# Designing a minibinder against MazF2

The target is the probable endoribonuclease MazF2 from Mycobacterium tuberculosis.

Target sequence: MRRGELWFAATPGGDRPVLVLTRDPVADRIGAVVVVALTRTRRGLVSELELTAVENRVPSDCVVNFDNIHTLPRTAFRRRITRLSPARLHEACQTLRASTGC

Starting binder sequence: MLSKEERYAVEWIVAAMKHDGPMSRSEARTIAKSAIRAKGKEPTEDDIKKIMKELEKNFPKYLLKN

Nothing here is measured experimentally: all structures and effects on binding are computational predictions.

## Design 1: p.Ser34Asn

Should you expect the binder mutation p.Ser34Asn to boost binding? Yes, a slight boost is predicted.

Ser34, in the binder's second helix, rests against target Pro59. Asparagine keeps that contact and adds a hydrogen bond to the proline's backbone, probably because its amide reaches farther than serine's hydroxyl. This design becomes the incumbent, the best so far and the basis for further mutation.

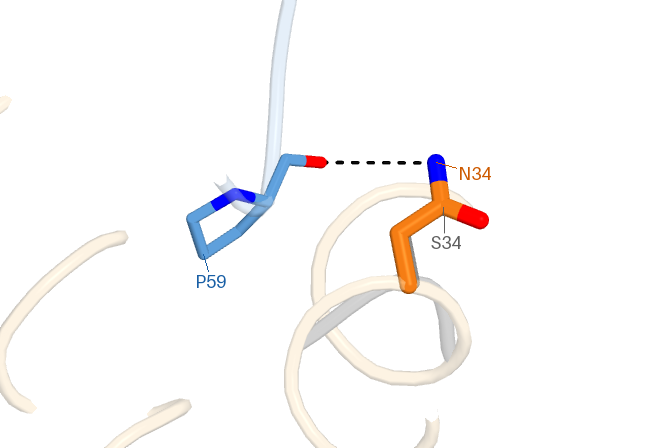
The p.Ser34Asn mutation beside target Pro59, with the old side chain in gray, the new one in orange and the target in blue. Dashes in these pictures mark polar contacts in a single prediction; only those that persist from model to model count as bonds in the text.

## Design 2: p.Glu11Leu and p.Ala15Glu

True or false: combining p.Glu11Leu and p.Ala15Glu outperforms the incumbent. False; predicted binding is far worse.

In the incumbent's first helix, Glu11 touches target Phe8 and forms a salt bridge with target Arg79, while Ala15 lies against target Arg16. The variant cannot be placed reliably on the target. Leucine cannot form the salt bridge, and glutamate may crowd alanine's space, but their effects cannot be separated. Neither is kept.

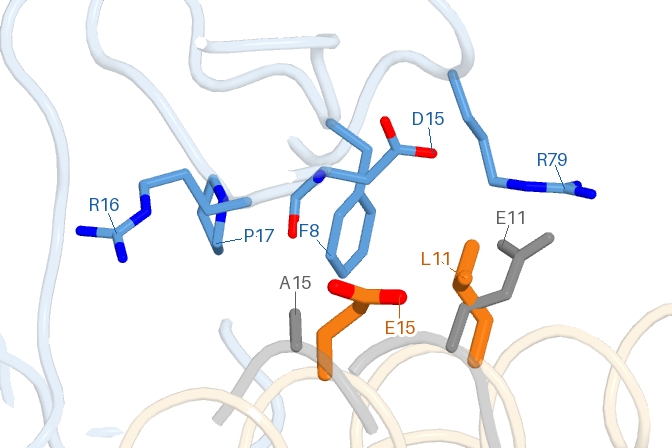
The p.Glu11Leu and p.Ala15Glu mutations with target Phe8, Asp15, Arg16, Pro17 and Arg79.

## Design 3: p.Met23Gln

What is your call on p.Met23Gln: keep, cut or indifferent? Cut; modelled binding worsens sharply.

Met23, in the loop after the binder's first helix, leans on target Arg40. No dependable bound arrangement emerges with glutamine. The side chains are similar in length, so a polar amide may be a poor substitute for methionine's hydrophobic surface against the arginine.

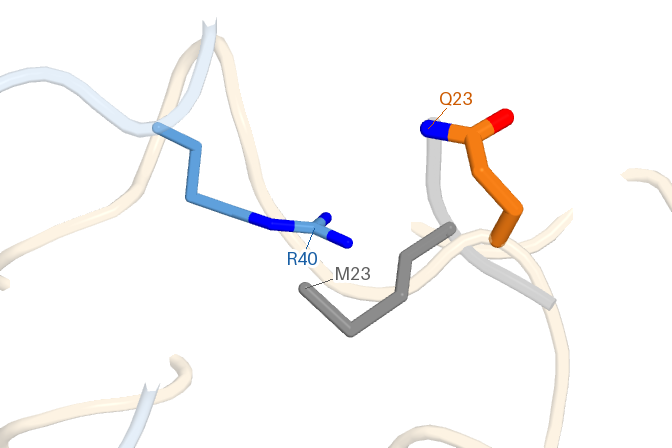
The p.Met23Gln mutation beside target Arg40.

## Design 4: p.Asp20Tyr

What affinity change is expected for p.Asp20Tyr? A large decrease is predicted, so the incumbent stays.

Binder Asp20 ends the first helix, touching target Thr39 and Arg40 and hydrogen bonding to the latter's backbone. The tyrosine complex is too uncertain to show what replaces these contacts. A bulky, neutral ring may not fit a site that accommodates a carboxylate.

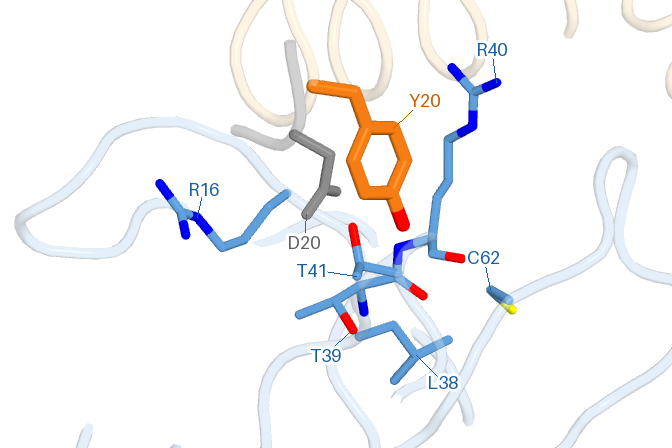
The p.Asp20Tyr mutation among target residues including Thr39, Arg40 and Thr41.

## Design 5: p.Glu11Met and p.Ala38Val

Should you expect p.Glu11Met with p.Ala38Val to strengthen binding? No, expect about the same affinity.

Binder Met11 gives up the salt bridge but lies against target Phe8 and Arg79. In the second helix, Val38 trades alanine's backbone hydrogen bond with target Arg57 for packing against target Arg57 and Val58. Elsewhere, binder Tyr8 leaves target Phe8 and Ile81 for Arg79, while binder His19 and Asp20 gain hydrogen bonds. Gains and losses may cancel, and neither mutation is carried forward.

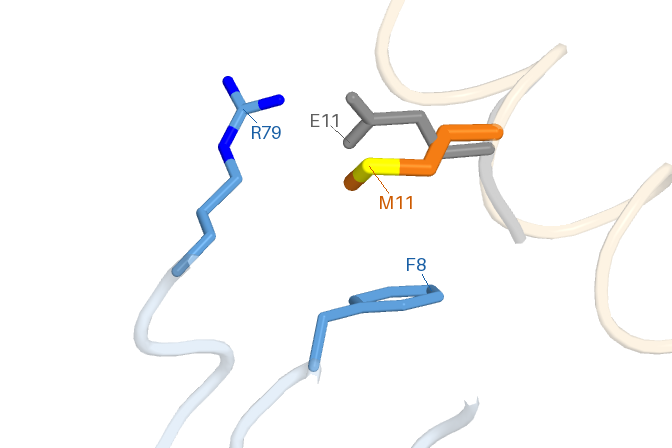
The p.Glu11Met mutation with target Phe8 and Arg79.

## Design 6: p.Tyr8Phe and p.His19Phe

True or false: p.Tyr8Phe with p.His19Phe beats the incumbent. True; it is predicted to bind better, and becomes the new incumbent.

Both positions are in the first helix. Binder Phe8, like tyrosine before it, sits against target Phe8, Pro59 and Ile81. Binder Phe19 retains histidine's packing against target Gly13, Gly14 and Arg16, but loses its hydrogen bonds to target Arg16 and the Asp15 backbone. Less polar rings may be easier to bury on these surfaces, though neither mutation can be credited alone.

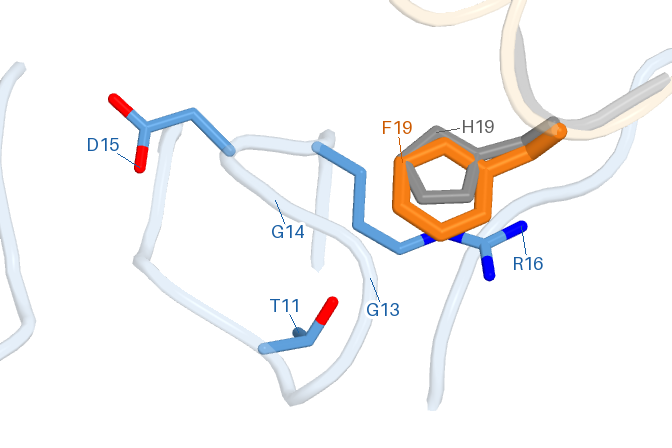
The p.His19Phe mutation with target Thr11, Gly13, Gly14, Asp15 and Arg16.

## Design 7: p.Phe19Asn and p.Lys39Asp

Keep, cut or indifferent: p.Phe19Asn with p.Lys39Asp? Cut; computed binding is far weaker.

Binder Asn19 hydrogen bonds to target Arg16 but loses the ring's packing there and on the glycines. In the second helix, Lys39 only grazes target Arg80 and Ile81, whereas Asp39 forms a salt bridge with target Arg79. Meanwhile, binder Glu11 loses its own bridge to that arginine, and binder Phe8 and Trp12 leave target Phe8. The new polar contacts apparently do not compensate, and either mutation could be responsible.

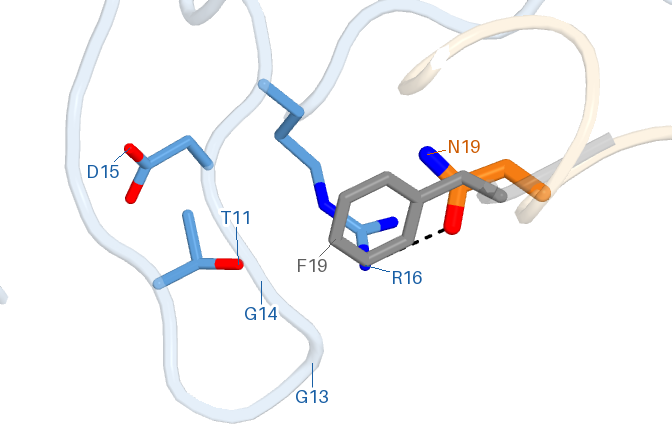
The p.Phe19Asn mutation near target Gly13, Gly14 and Arg16.

## Design 8: p.Ile31Thr

How is affinity expected to change with p.Ile31Thr? The prediction is a decrease, so isoleucine stays.

Ile31, in the binder's second helix, contacts target Pro59 and Ser60; the smaller, more polar threonine reaches only Pro59. Among other shifts, binder Ala15 loses contact with target Arg16. The decline may reflect those wider changes as much as the local loss of packing.

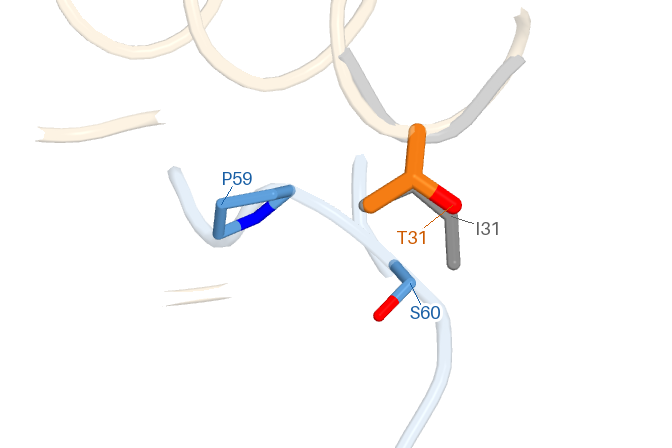
The p.Ile31Thr mutation with target Pro59 and Ser60.

## Design 9: p.Glu11Met and p.Phe19Asn

Should you expect a boost from p.Glu11Met with p.Phe19Asn? No, expect a steep decline in binding.

Binder Met11 again exchanges the salt bridge with target Arg79 for packing. Binder Asn19 hydrogen bonds to the backbone of target Asp15 but lacks the ring's contacts, and binder Trp12 withdraws from target Val58 and Cys62. Since Met11 is tolerated in design 5 and Asn19 also appears in design 7, suspicion falls on the missing ring, although no design isolates it. The incumbent stands.

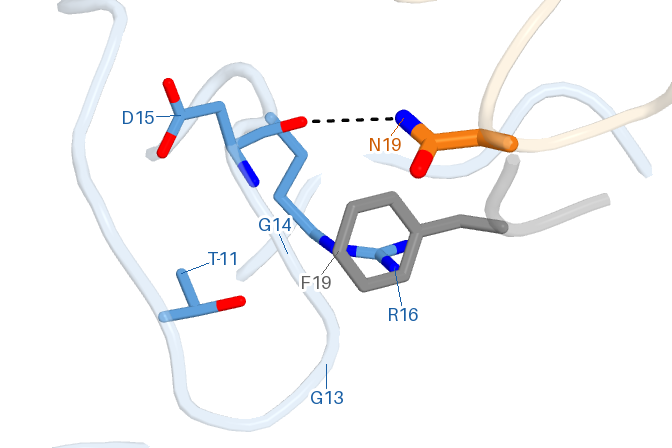
The p.Phe19Asn mutation beside target Gly13, Gly14, Asp15 and Arg16.

## Design 10: p.Lys4Asp

True or false: p.Lys4Asp outperforms the incumbent. True, though the predicted advantage is slight.

Lys4, early in the binder's first helix, has no lasting contact with the target. Aspartate forms a salt bridge with target Arg79, which binder Phe8 now also touches. Reversing the charge plausibly suits this arginine, although binder Lys39 now brings a positive charge near it. This design becomes the incumbent.

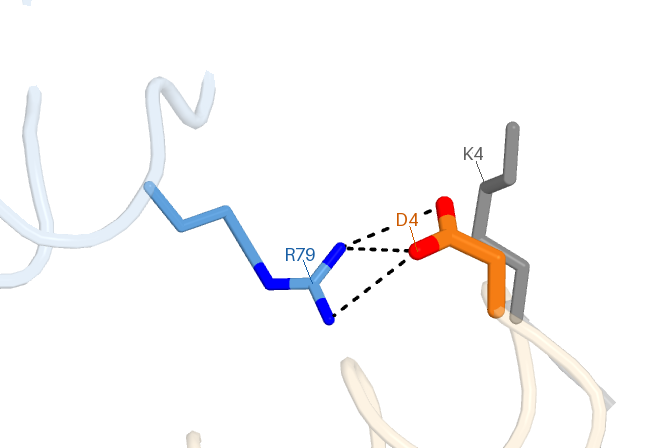
The p.Lys4Asp mutation beside target Arg79.

## Design 11: p.Ile31Thr

What is your call on p.Ile31Thr now that the binder carries Asp4? Indifferent; predicted binding is essentially flat, and the incumbent stays.

Threonine again keeps target Pro59 and loses Ser60. This time binder Lys39 also ends up away from target Arg79, and reduced repulsion might offset the lost packing. Comparison with design 8 suggests that a mutation's cost can depend on the surrounding sequence.

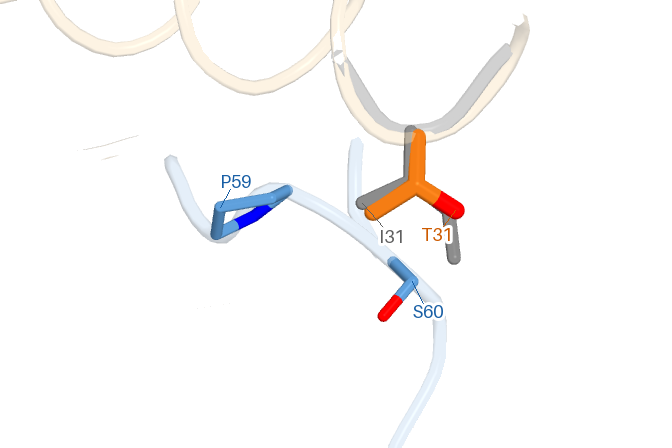
The p.Ile31Thr mutation next to target Pro59 and Ser60.

## Design 12: p.Ala16Gln

What is the expected affinity change for p.Ala16Gln? None to speak of.

Ala16, in the binder's first helix, only brushes target Arg40, while the longer glutamine settles against it. Binder Asp20 gains a backbone hydrogen bond to that arginine, but binder Glu27 loses its salt bridge to it. This looks like an even exchange, and the mutation is not kept.

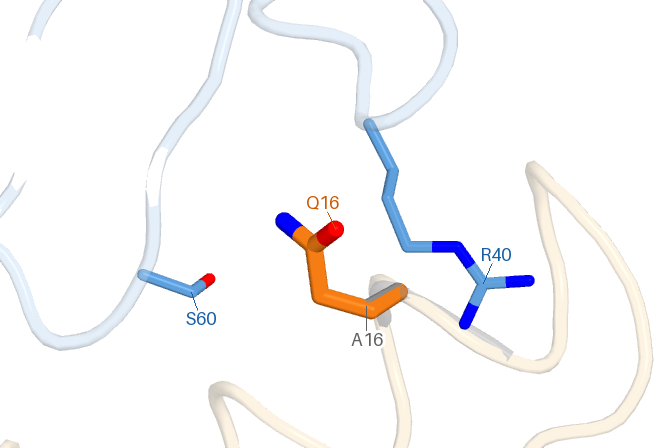
The p.Ala16Gln mutation with target Arg40 and Ser60.

## Design 13: p.Phe8Gln

Should you expect p.Phe8Gln to improve binding? No, a large decline is predicted.

Binder Phe8 nestles against target Phe8, Pro59, Arg79 and Ile81. With glutamine, no convincing complex is found. A flexible polar side chain probably cannot cover this largely hydrophobic patch as phenylalanine or tyrosine does. The incumbent keeps its ring.

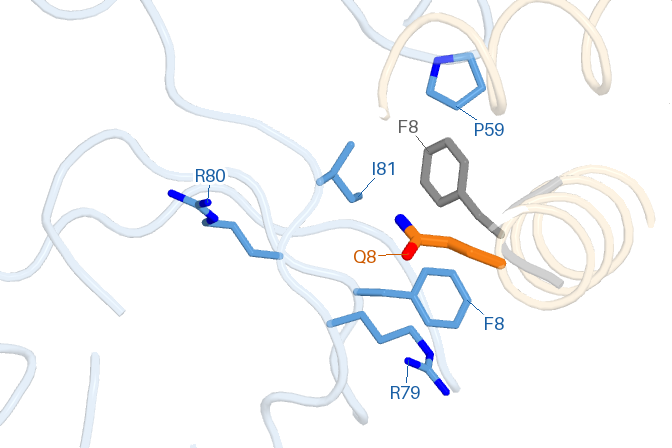
The binder's p.Phe8Gln mutation with target Phe8, Pro59, Arg79, Arg80 and Ile81.

## Design 14: p.Asp20Glu

True or false: p.Asp20Glu binds better than the incumbent. False; the two roughly tie in the prediction, so aspartate stays.

Binder Glu20 preserves the contacts with target Thr39 and Arg40 and extends to Thr41, adding packing and hydrogen bonds. The contacts alone do not explain the tie, though ordering a longer side chain may cost what they contribute.

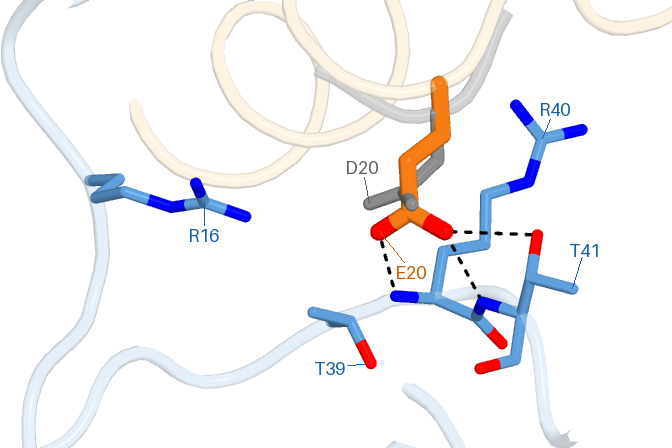
The p.Asp20Glu mutation with target Arg16, Thr39, Arg40 and Thr41.

## Design 15: p.Arg7Tyr

Keep, cut or indifferent: p.Arg7Tyr? Indifferent; modelled binding hardly changes.

Arg7, in the binder's first helix, puts a positive charge near target Arg79. Tyrosine removes that charge but makes only glancing contact. Binder Glu11 gains packing against target Arg79, while binder Glu27 loses its salt bridge with target Arg40, perhaps cancelling any benefit. The incumbent is unchanged.

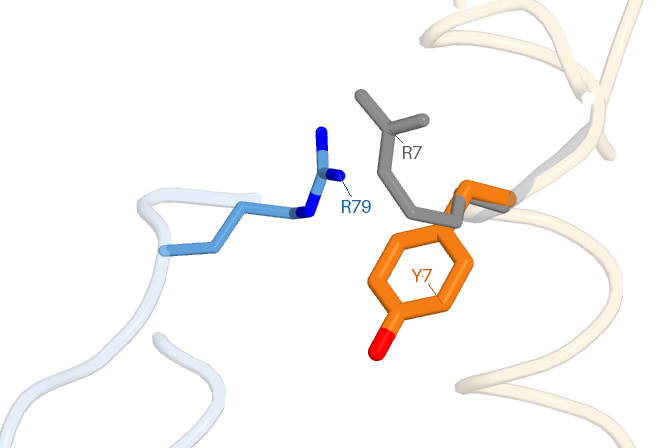
The p.Arg7Tyr mutation beside target Arg79.

## What MazF2 wants from a binder

The best overall is design 10, which carries p.Lys4Asp, p.Tyr8Phe, p.His19Phe and p.Ser34Asn. It is predicted to bind far better than the starting design, with a confidently modelled interface.

Final binder sequence: MLSDEERFAVEWIVAAMKFDGPMSRSEARTIAKNAIRAKGKEPTEDDIKKIMKELEKNFPKYLLKN

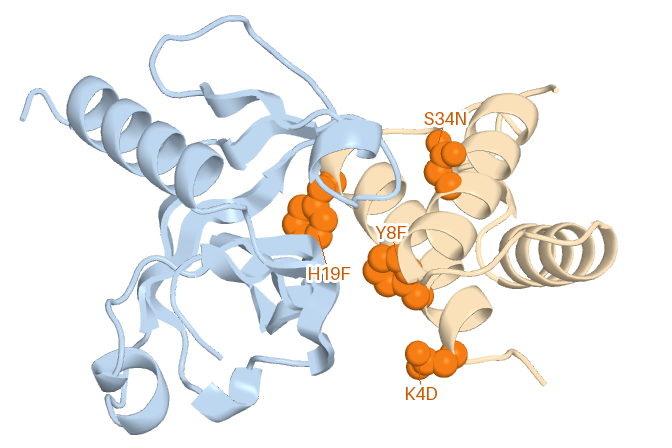
The final complex, with the target in pale blue, the binder in pale orange and side chains that differ from the start as orange spheres.

The predictions favor an aromatic face on the binder's first helix: Phe8 on the hydrophobic patch around target Phe8, Pro59 and Ile81, and Phe19 over target Gly13, Gly14 and Arg16. Between them, binder Trp12 makes broad contact, though it is never mutated.

Around the target's arginines, they favor binder Asp4 alongside Glu11 near Arg79, and an acidic residue at binder position 20 with Met23 near Arg40. Beside target Pro59, binder Asn34 offers a small predicted gain, and Ile31 is a safer choice than threonine.

They disfavor glutamine at binder position 8 or 23, tyrosine at 20, Leu11 paired with Glu15, and the combinations that replace Phe19 with asparagine. Added hydrogen bonds and salt bridges do not guarantee better predicted binding, especially when aromatic packing is lost.